The binder covers a surface made mostly of loops, where acidic side chains lie among a few basic and hydrophobic ones. That surface belongs to the tRNA-binding domain of the phenylalanine--tRNA ligase beta subunit from Streptococcus pyogenes serotype M3, and the binder is an antibody Fv. All structures and binding outcomes here are computed, not measured.

Target sequence: AEGLSKLVVGHVLSCEDVPETHLHLCQVDTGDETPRQIVCGAPNVKAGIKVIVAVPGARIADNYKIKKGKIRGMESLGMICSLQELGLSDSIIPKEFSDGIQILPDEAVPGDAIF

Starting design: VH: EVQLVESGGGLVQPGGSLRLSCAASGFYFDTRWMNWVRQAPGKGLEWVGEIKKKRDGYTTHYAESVKGRFTISRDDSKNSLYLQMNSLKTEDTAVYYCARGIILGSGPSGSPLGFDPWGQGTTVTVSS VL: DIVMTQTPLSLSVTPGQPASISCKSSQSLVNDFGINVLNWVLQKPGQSPQRLIYEASNRASGVPDRFSGSGSGTDFTLKISRVEAEDVGVYYCMQSYGLRTFGQGTKLEIK

Predicted complex (target, then binder):
């Protein structure tokens, strides 16, 4: 996970389907004054889980820089990440987390730094 | 180490058939989209087709130039990608590469981020 | 099919000098998420192709910062600020907006 920055614990407060798409519109507590809206395409995102959030300005694997975006008029203020997207090798990723976002233990604290 | 190794190329007459294989190692093959790309002698790259991953239902798509003649398949238990080529034509003569698709599947884009890695290629010659 | 047109098809550059390659698509490559789905690929002599740039302007891991991509919509540019001998090869743009289509390639040679 070398070169990663601005990754924090998030708590998914709500998660709504976006009609006619595979996307989910999520409100995520990242330890800031107000929740972040994040659009997520992962099949396993749902309300109530703890996740890894790359906020705008973060870099994830492959030198990918996270930016604010709009999707169908909906602002997205970060990315909910899988372990592969963070650059972890499949050799150390458990198979159960190999195809979707990483779900953290319930005791993870929103806003805490990741890595 | 992530590797892709193609095999099965050779000389075949027009109208013939040939099956190419691509052996993958070093990554969870069943979670990745896979592609075939070819390069005719002295020519540029031409995308041949893709096969999506298990969770996407193994959906396939083909370039118009090969549609109906080529079939892409995969066997995730063997970490293998295949290209069945039927009704071969002289213009199918090329080096054939397999390539792993990179997608940012958790993010809002969901878009392909190109191919990495590519195999070393296997040569198919279609000649009388 | 989306047609990708590269110019020039060949260029010869003195080491240390800049190079610029244009790629134009027959339609906009901006997807529903506002992303330009355009990639740049390099094939060095005798080698398999390798990824250089994705999403028009993002360098793949390990690509030197003398390479930069720019553009939006239908017009895209790859620039090499100071060409080095190891940069020789054929450069392709590739759209991934609707399936995949490569440009014709641009052969870069050292003078």
């Amino acid at each position: 996970a070398e070169g990663l920055s601005k990754l924090v614990v998030g708590h998914v407060l709500s998660c709504e389907d976006v009609p006619e798409t595979h996307l989910h519109l999520c409100q995520v507590d990242t330890g800031d004054e107000t929740p972040r809206q994040i659009v997520c395409g992962a099949p396993n995102v749902k309300a109530g889980i703890k996740v890894i959030v790359a906020v705008p300005g973060a870099r994830i694997a492959d030198n990918y820089k996270i930016k604010k975006g709009k999707i169908r008029g909906m602002e997205s203020l970060g990315m909910i990440c899988s372990l592969q997207e963070l650059g972890l090798s499949d050799s150390i990723i458990p198979k159960e987390f190999s195809d979707g976002i990483q779900i953290l233990p319930d005791e993870a604290v929103p806003g805490d730094a990741i890595f | 180490e992530v590797q892709l190794v193609e095999s099965g190329g050779g000389l075949v007459q027009p109208g013939g058939s040939l099956r190419l294989s691509c052996a993958a190692s070093g990554f969870y093959f069943d979670t990745r989209w896979m592609n075939w790309v070819r390069q005719a002698p002295g020519k540029g790259l031409e995308w041949v087709g893709e096969i999506k991953k298990k969770r996407d239902g193994y959906t396939t798509h083909y370039a118009e130039s090969v549609k109906g003649r080529f079939t892409i398949s995969r066997d995730d238990s063997k970490n293998s990608l295949y290209l069945q080529m039927n009704s071969l034509k002289t213009e199918d003569t090329a080096v054939y590469y397999c390539a792993r698709g990179i997608i940012l599947g958790s993010g809002p884009s969901g878009s392909p981020l190109g191919f990495d890695p590519w195999g070393q290629g296997t040569t198919v010659t279609v000649s009388s | 099919d989306i047609v990708m047109t590269q110019t020039p098809l060949s260029l010869s550059v003195t080491p240390g000098q800049p190079a610029s390659i244009s790629c134009k698509s027959s339609q906009s490559l901006v997807n529903d998420f506002g992303i330009n789905v355009l990639n740049w690929v390099l094939q060095k002599p005798g080698q398999s192709p390798q990824r250089l740039i994705y999403e028009a302007s993002n360098r793949a891991s390990g690509v030197p910062d003398r390479f930069s991509g720019s553009g939006s919509g239908t017009d895209f540019t790859l620039k090499i600020s100071r060409v080095e001998a190891e940069d020789v090869g054929v450069y392709y743009c590739m759209q991934s907006y609707g399936l995949r289509t490569f440009g014709q390639g641009t052969k870069l040679e050292i003078k």

Numbering runs sequentially along each chain. Binder residues always carry VH or VL, and residues without a prefix are the target's. At the start, CDR-H1 and CDR-H2 face D90, K95 and D99, CDR-H3 lies along G41 and E85, and VL meets D62, Y64, I71 and R72. Each step mutates the template, meaning the best design so far.

How does predicted affinity change with VL D32→E, VL F33→Y and VL N58→Y?

It holds steady, and the starting design remains the template. The longer VL E32 keeps the salt bridge to R72 and also rests against it. VL Y33 covers L23 and I71 as the phenylalanine does, while VL Y58 reaches Y64 and K65, where the asparagine only grazes Y64. The added contact brings no clear net benefit.

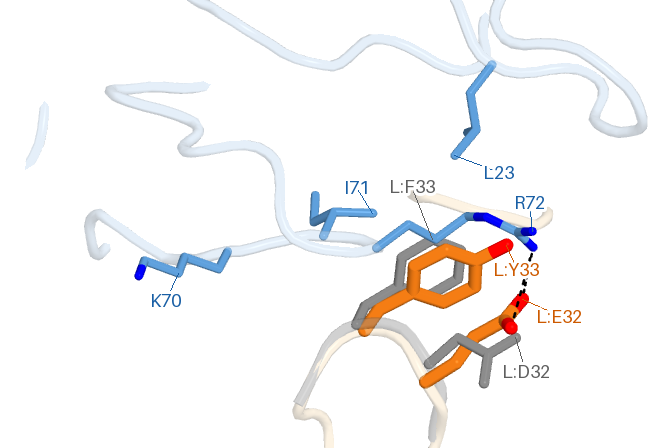
VL F33→Y and VL D32→E beside L23, I71 and R72, with old side chains gray, new ones orange and target residues blue. Dashes in these pictures mark polar contacts in a single prediction; the discussion ignores those that don't recur across predictions.

True or false: do VH S106→D, VH L113→R and VL D32→E strengthen predicted binding?

True, predicted binding improves, and this becomes the template. VH D106 gives up the serine's hydrogen bonds to E85 but keeps the backbone bond to G41 and settles against G41, A42 and P43. VH R113 reaches Y64, whereas the leucine has no lasting contact, and VL E32 still pairs with R72. Nearby, the backbones of VL R59 and VL A60 bond to N63, while VL E55 leaves Y64. No single mutation can take the credit.

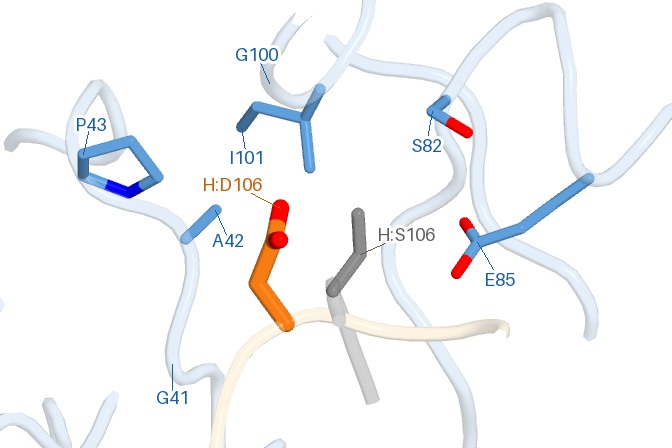
VH S106→D with G41, A42, P43 and E85.

Can you tell me whether modelled binding gets worse or better with VH I102→H, VH D106→S and VH G110→R?

Worse, most likely, so the template stays. VH S106 hydrogen-bonds to E85 and the I80 backbone, and VH R110 reaches H22 and G41, which the glycine does not. Neither residue at VH 102 touches the target steadily. Elsewhere, VH R32 loses its salt bridge to D90, VH T31 leaves D99 and VH L104 leaves E85, which may outweigh the gains.

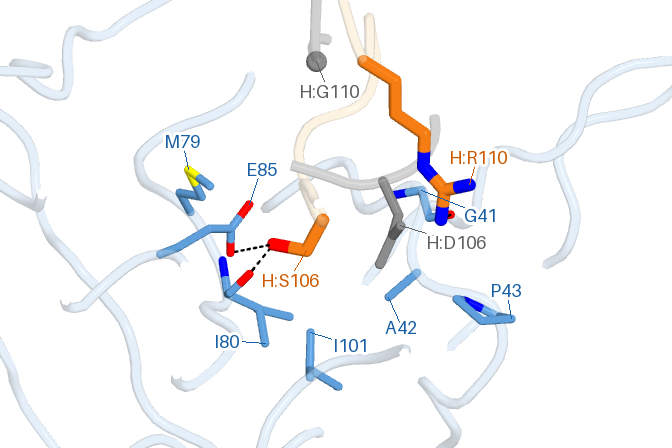
VH D106→S and VH G110→R with G41, I80 and E85.

How would computed binding shift if the binder took on VH G101→S, VH D106→S and VH G110→R?

It would probably strengthen, and all three mutations enter the template. VH S106 again bonds to E85 and I80, placing a hydroxyl instead of a like charge near the glutamate. VH R110 leans on H22 and hydrogen-bonds to it, and the VH P108 backbone also bonds to H22. This variant differs from the previous one only at VH 101 and VH 102, neither of which makes steady contact. The serine may help or the histidine may hurt, perhaps through loop shape.

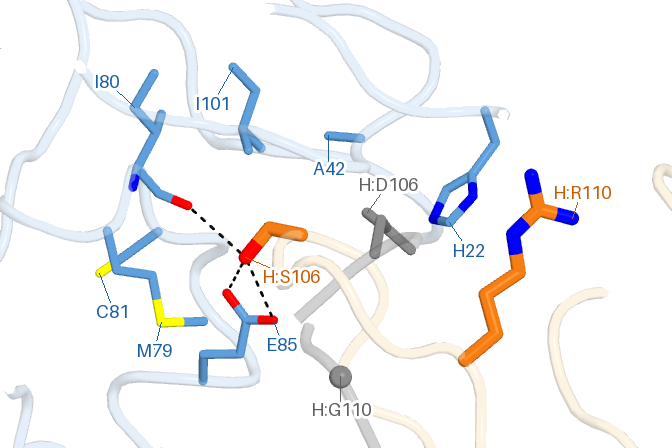
VH D106→S and VH G110→R with H22, I80 and E85.

What happens to predicted affinity with VH R32→L, VH L104→R and VL E32→Y?

It falls sharply, and the template stands. In the template, VH R32 pairs with D90, VH L104 rests on E85 and VL E32 only brushes R72. The variant cannot be placed reliably on the target, so its contacts are unknown, although leucine has no charge to offer D90.

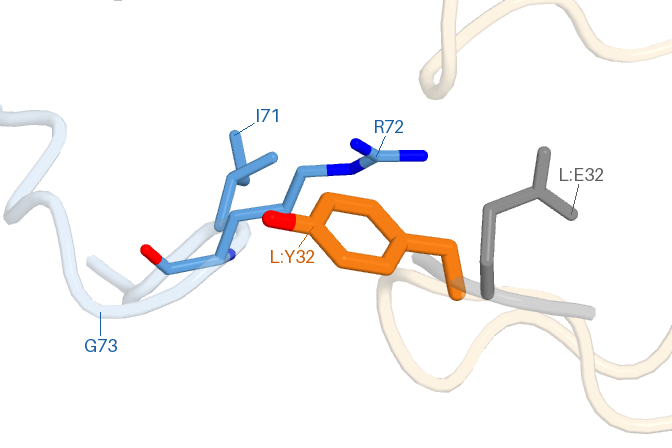
VL E32→Y, laid onto the template's pose, with I71, R72 and G73.

True or false: are VH D30→K, VH K53→R and VH G107→N predicted to tighten binding?

False; predicted binding gets much weaker, and none is kept. No dependable pose emerges, so only the old contacts offer clues. VH D30 pairs with K95, which a lysine could repel. VH G107 lies close to M79 and E85, perhaps with little room for a side chain. VH K53 pairs with D99, and arginine at least preserves that charge.

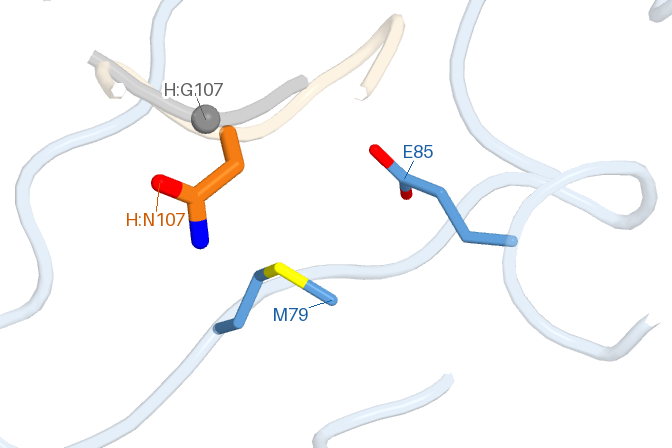
VH G107→N with M79 and E85.

Is binding expected to get worse or better with VH R55→H, VH R113→N and VL F33→G?

Much worse, most likely, so the template is unchanged. VH H55 loses the arginine's salt bridge to D99 and its contact with P43, VH N113 no longer reaches Y64, and VL G33 has no ring to lay on I71. VH R110 picks up a salt bridge to D99, but that apparently cannot make up for shortening these side chains.

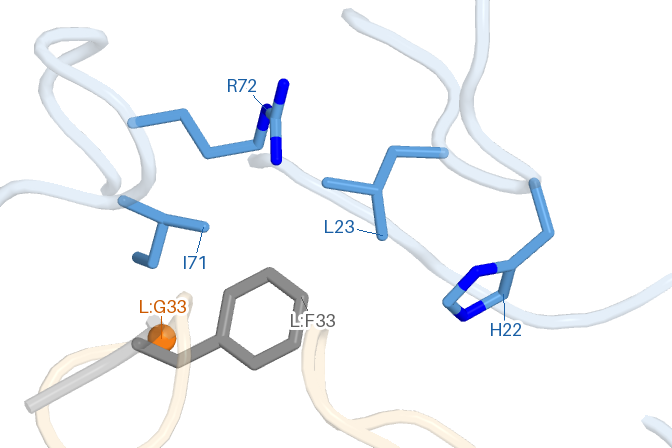
VL F33→G with L23, I71 and R72.

How would modelled binding shift with VH R55→H, VH L104→F and VH S106→R?

It would likely weaken a great deal, and the mutations are dropped. VH H55 again fails to pair with D99, and VH F104 sits against Q84 instead of E85. VH R106 forms a salt bridge to E85 but sacrifices the serine's hydrogen bonds, including those to G41 and I80. A close fit may matter more here than a complementary charge.

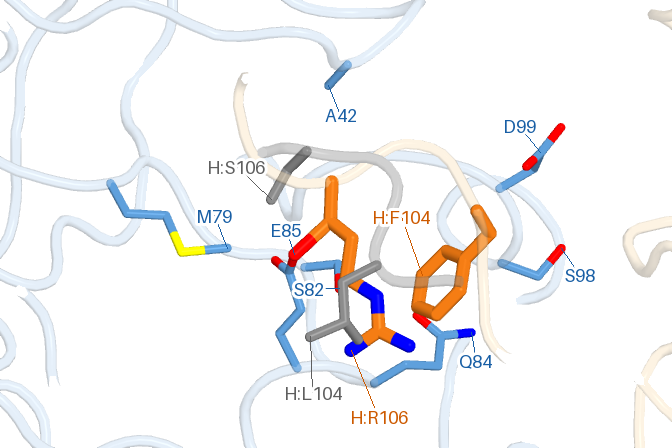
VH S106→R and VH L104→F with S82, Q84 and E85.

How does predicted affinity respond to VH L104→G, VH R110→S and VL E32→D?

It drops steeply, and the template stays. VH G104 scarcely meets E85, where the leucine makes contact, and both VH S110 and the VH P108 backbone let go of H22. VL D32 restores a salt bridge to R72, but the losses in CDR-H3 seem to count for more.

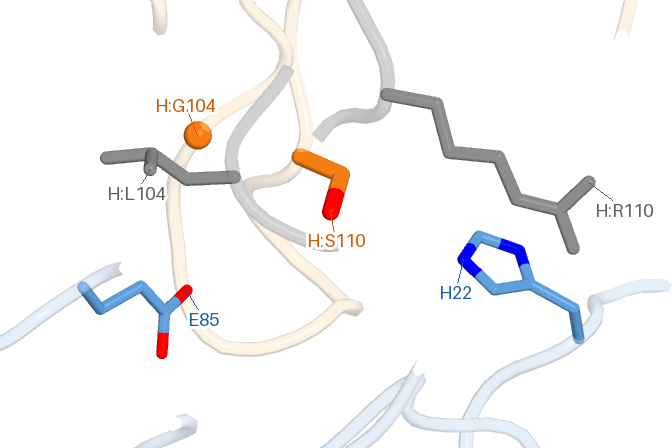
VH L104→G and VH R110→S with H22 and E85.

True or false: do VH R32→Y, VH S106→A and VH R110→S improve computed binding?

False; computed binding gets weaker, and the variant is set aside. VH Y32 only skims D90 and Q84, with no salt bridge. VH A106 keeps the backbone bond to G41, which needs no hydroxyl, but loses the bonds to I80 and E85. VH S110 hardly reaches H22. Each mutation removes polar contacts, so any could contribute.

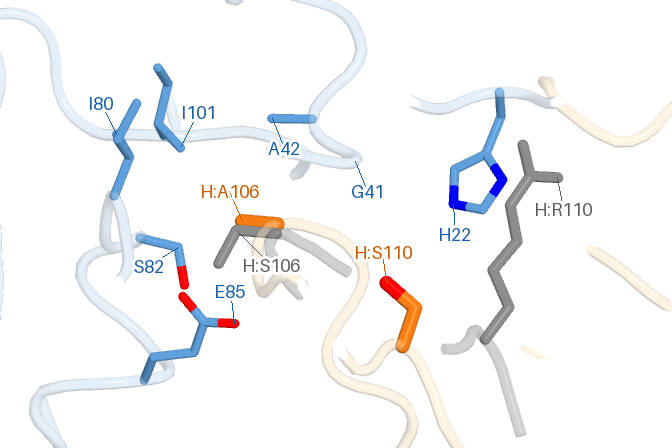
VH S106→A and VH R110→S with H22, G41, I80 and E85.

Can you tell me whether predicted binding gets worse or better with VH D30→Y, VH T31→K and VH R110→N?

Far worse, most likely, and the template holds. The mutations remove the acid paired with K95, the small threonine against D99 and the arginine on H22. A lysine near D99 might seem attractive, but the variant's placement is too uncertain to say what it does.

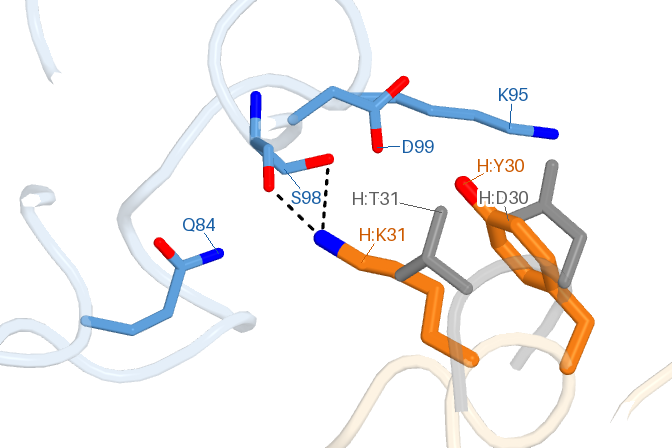
VH T31→K and VH D30→Y with K95, S98 and D99.

How would predicted binding shift if the binder took on VH Y28→R, VL F33→Y and VL R59→Q?

It would likely weaken, so none carries forward. VH R28 keeps much of the tyrosine's footprint but loses its packing against I93 and its bond to the K95 backbone. Alongside it, VH F27 leaves D90 and VH D30 no longer pairs with K95. VL Y33 extends from I71 to L23 and R72, and VL Q59 retains the backbone bond to N63, so a disturbed CDR-H1 is the likelier cause.

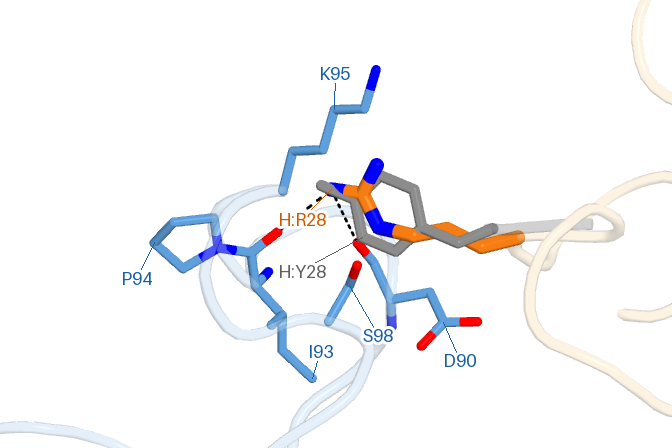
VH Y28→R with D90, I93, K95 and S98.

What change in predicted affinity follows VH T31→W, VH K53→H and VH R110→S?

It falls a long way, leaving the template in place. VH T31 and VH K53 both meet D99 in the template, the lysine through a salt bridge, and VH R110 holds H22. Tryptophan could crowd the D99 site and histidine is mostly uncharged, but without a trustworthy pose these explanations are guesses.

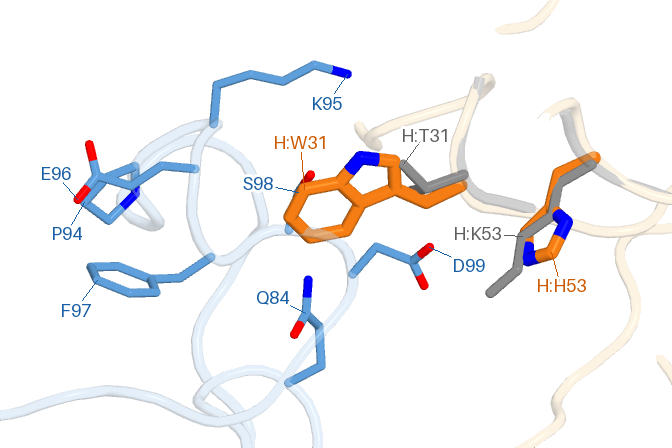
VH T31→W and VH K53→H, laid onto the template's pose, with K95, S98 and D99.

True or false: do VH R32→K, VL Y54→M and VL A60→H strengthen modelled binding?

False; modelled binding is essentially unchanged, and the template is retained. VH K32 preserves the salt bridge to D90. VL M54 stays on Y64 but gives up D62, while VL H60 trades a backbone bond to N63 for a side-chain bond to D62. Among other shifts, VL E55 returns to Y64 as VH R113 leaves it. Gains and losses appear to cancel.

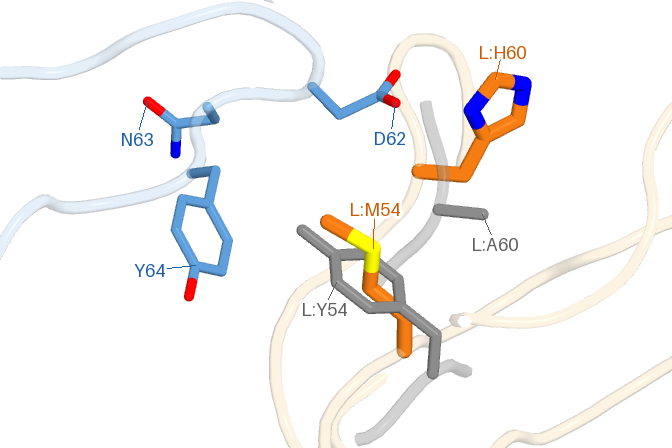
VL Y54→M and VL A60→H with D62, N63 and Y64.

Does computed binding get worse or better with VH F27→N, VH R32→T and VH S106→L?

Much worse, most likely, and the template stays. In the template, VH F27 and VH R32 both engage D90, and VH S106 bonds to G41, I80 and E85. The variant has no reliable pose, though losing a ring and a charge at D90 while swapping a small hydroxyl for a bulky hydrocarbon could explain the drop.

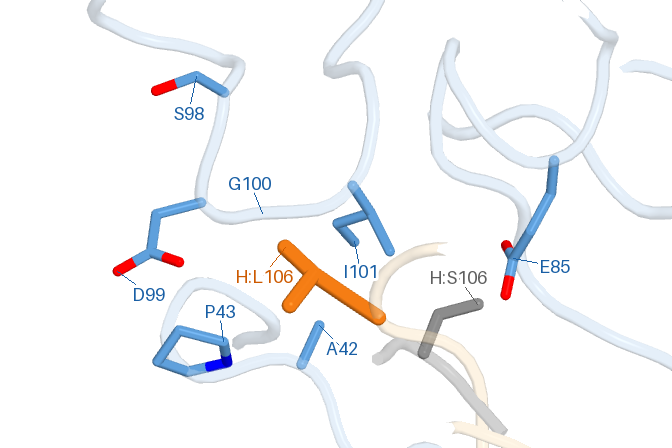
VH S106→L with A42, P43, E85 and I101.

How would predicted binding shift with VH R32→Y, VH S106→A and VH R110→G?

It would likely weaken, so these are not adopted. VH Y32 offers D90 a hydrogen bond in place of a salt bridge. VH A106 rests on S82 without the serine's bonds, and VH G110 barely meets H22. New backbone bonds, from VH G105 to A42 and from VH G107 to E85, suggest that the loop resettles without fully compensating.

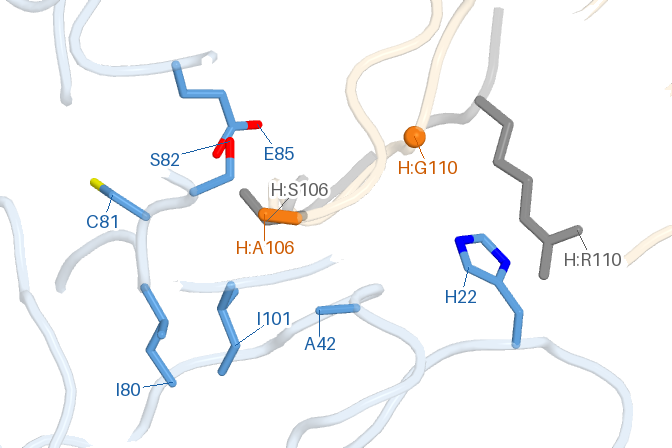
VH S106→A and VH R110→G with H22, A42, S82 and E85.

Which design comes out best overall?

It is the template from the fourth step, which differs from the start by VH G101→S, VH G110→R, VH L113→R and VL D32→E. It is predicted to bind far better than the starting design, and its interface is modelled with confidence.

Final design: VH: EVQLVESGGGLVQPGGSLRLSCAASGFYFDTRWMNWVRQAPGKGLEWVGEIKKKRDGYTTHYAESVKGRFTISRDDSKNSLYLQMNSLKTEDTAVYYCARSIILGSGPSRSPRGFDPWGQGTTVTVSS VL: DIVMTQTPLSLSVTPGQPASISCKSSQSLVNEFGINVLNWVLQKPGQSPQRLIYEASNRASGVPDRFSGSGSGTDFTLKISRVEAEDVGVYYCMQSYGLRTFGQGTKLEIK

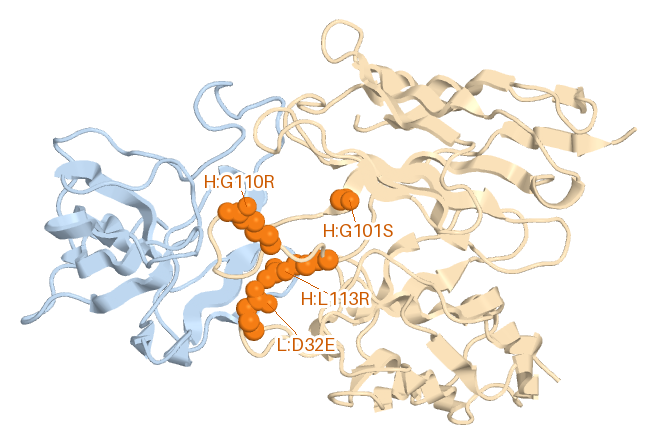
The whole final complex, with the target pale blue, the binder pale orange and the side chains that differ from the start as orange spheres.

What does this target want from a binder?

Because the mutations come in groups, preferences at single positions are inferences. The predictions favor matched charges: VH R32 at D90, where lysine also seems to serve, VH K53 and VH R55 at D99, and VH D30 at K95. They also favor keeping the aromatic VH F27 and VH Y28 against the D90 loop.

In CDR-H3, they favor leucine at VH 104, a small polar residue at VH 106 and glycine at VH 107, all near E85, with long arginines at VH 110 and VH 113 reaching H22 and Y64. VL appears more tolerant, provided a ring at VL 33 covers I71 and hydrogen bonds still reach the stretch from D62 to Y64.

The predictions weigh against removing or reversing the VH charges, crowding VH 31, VH 106 or VH 107, and trimming contacting side chains to glycine. A new salt bridge elsewhere does not appear to repay such losses.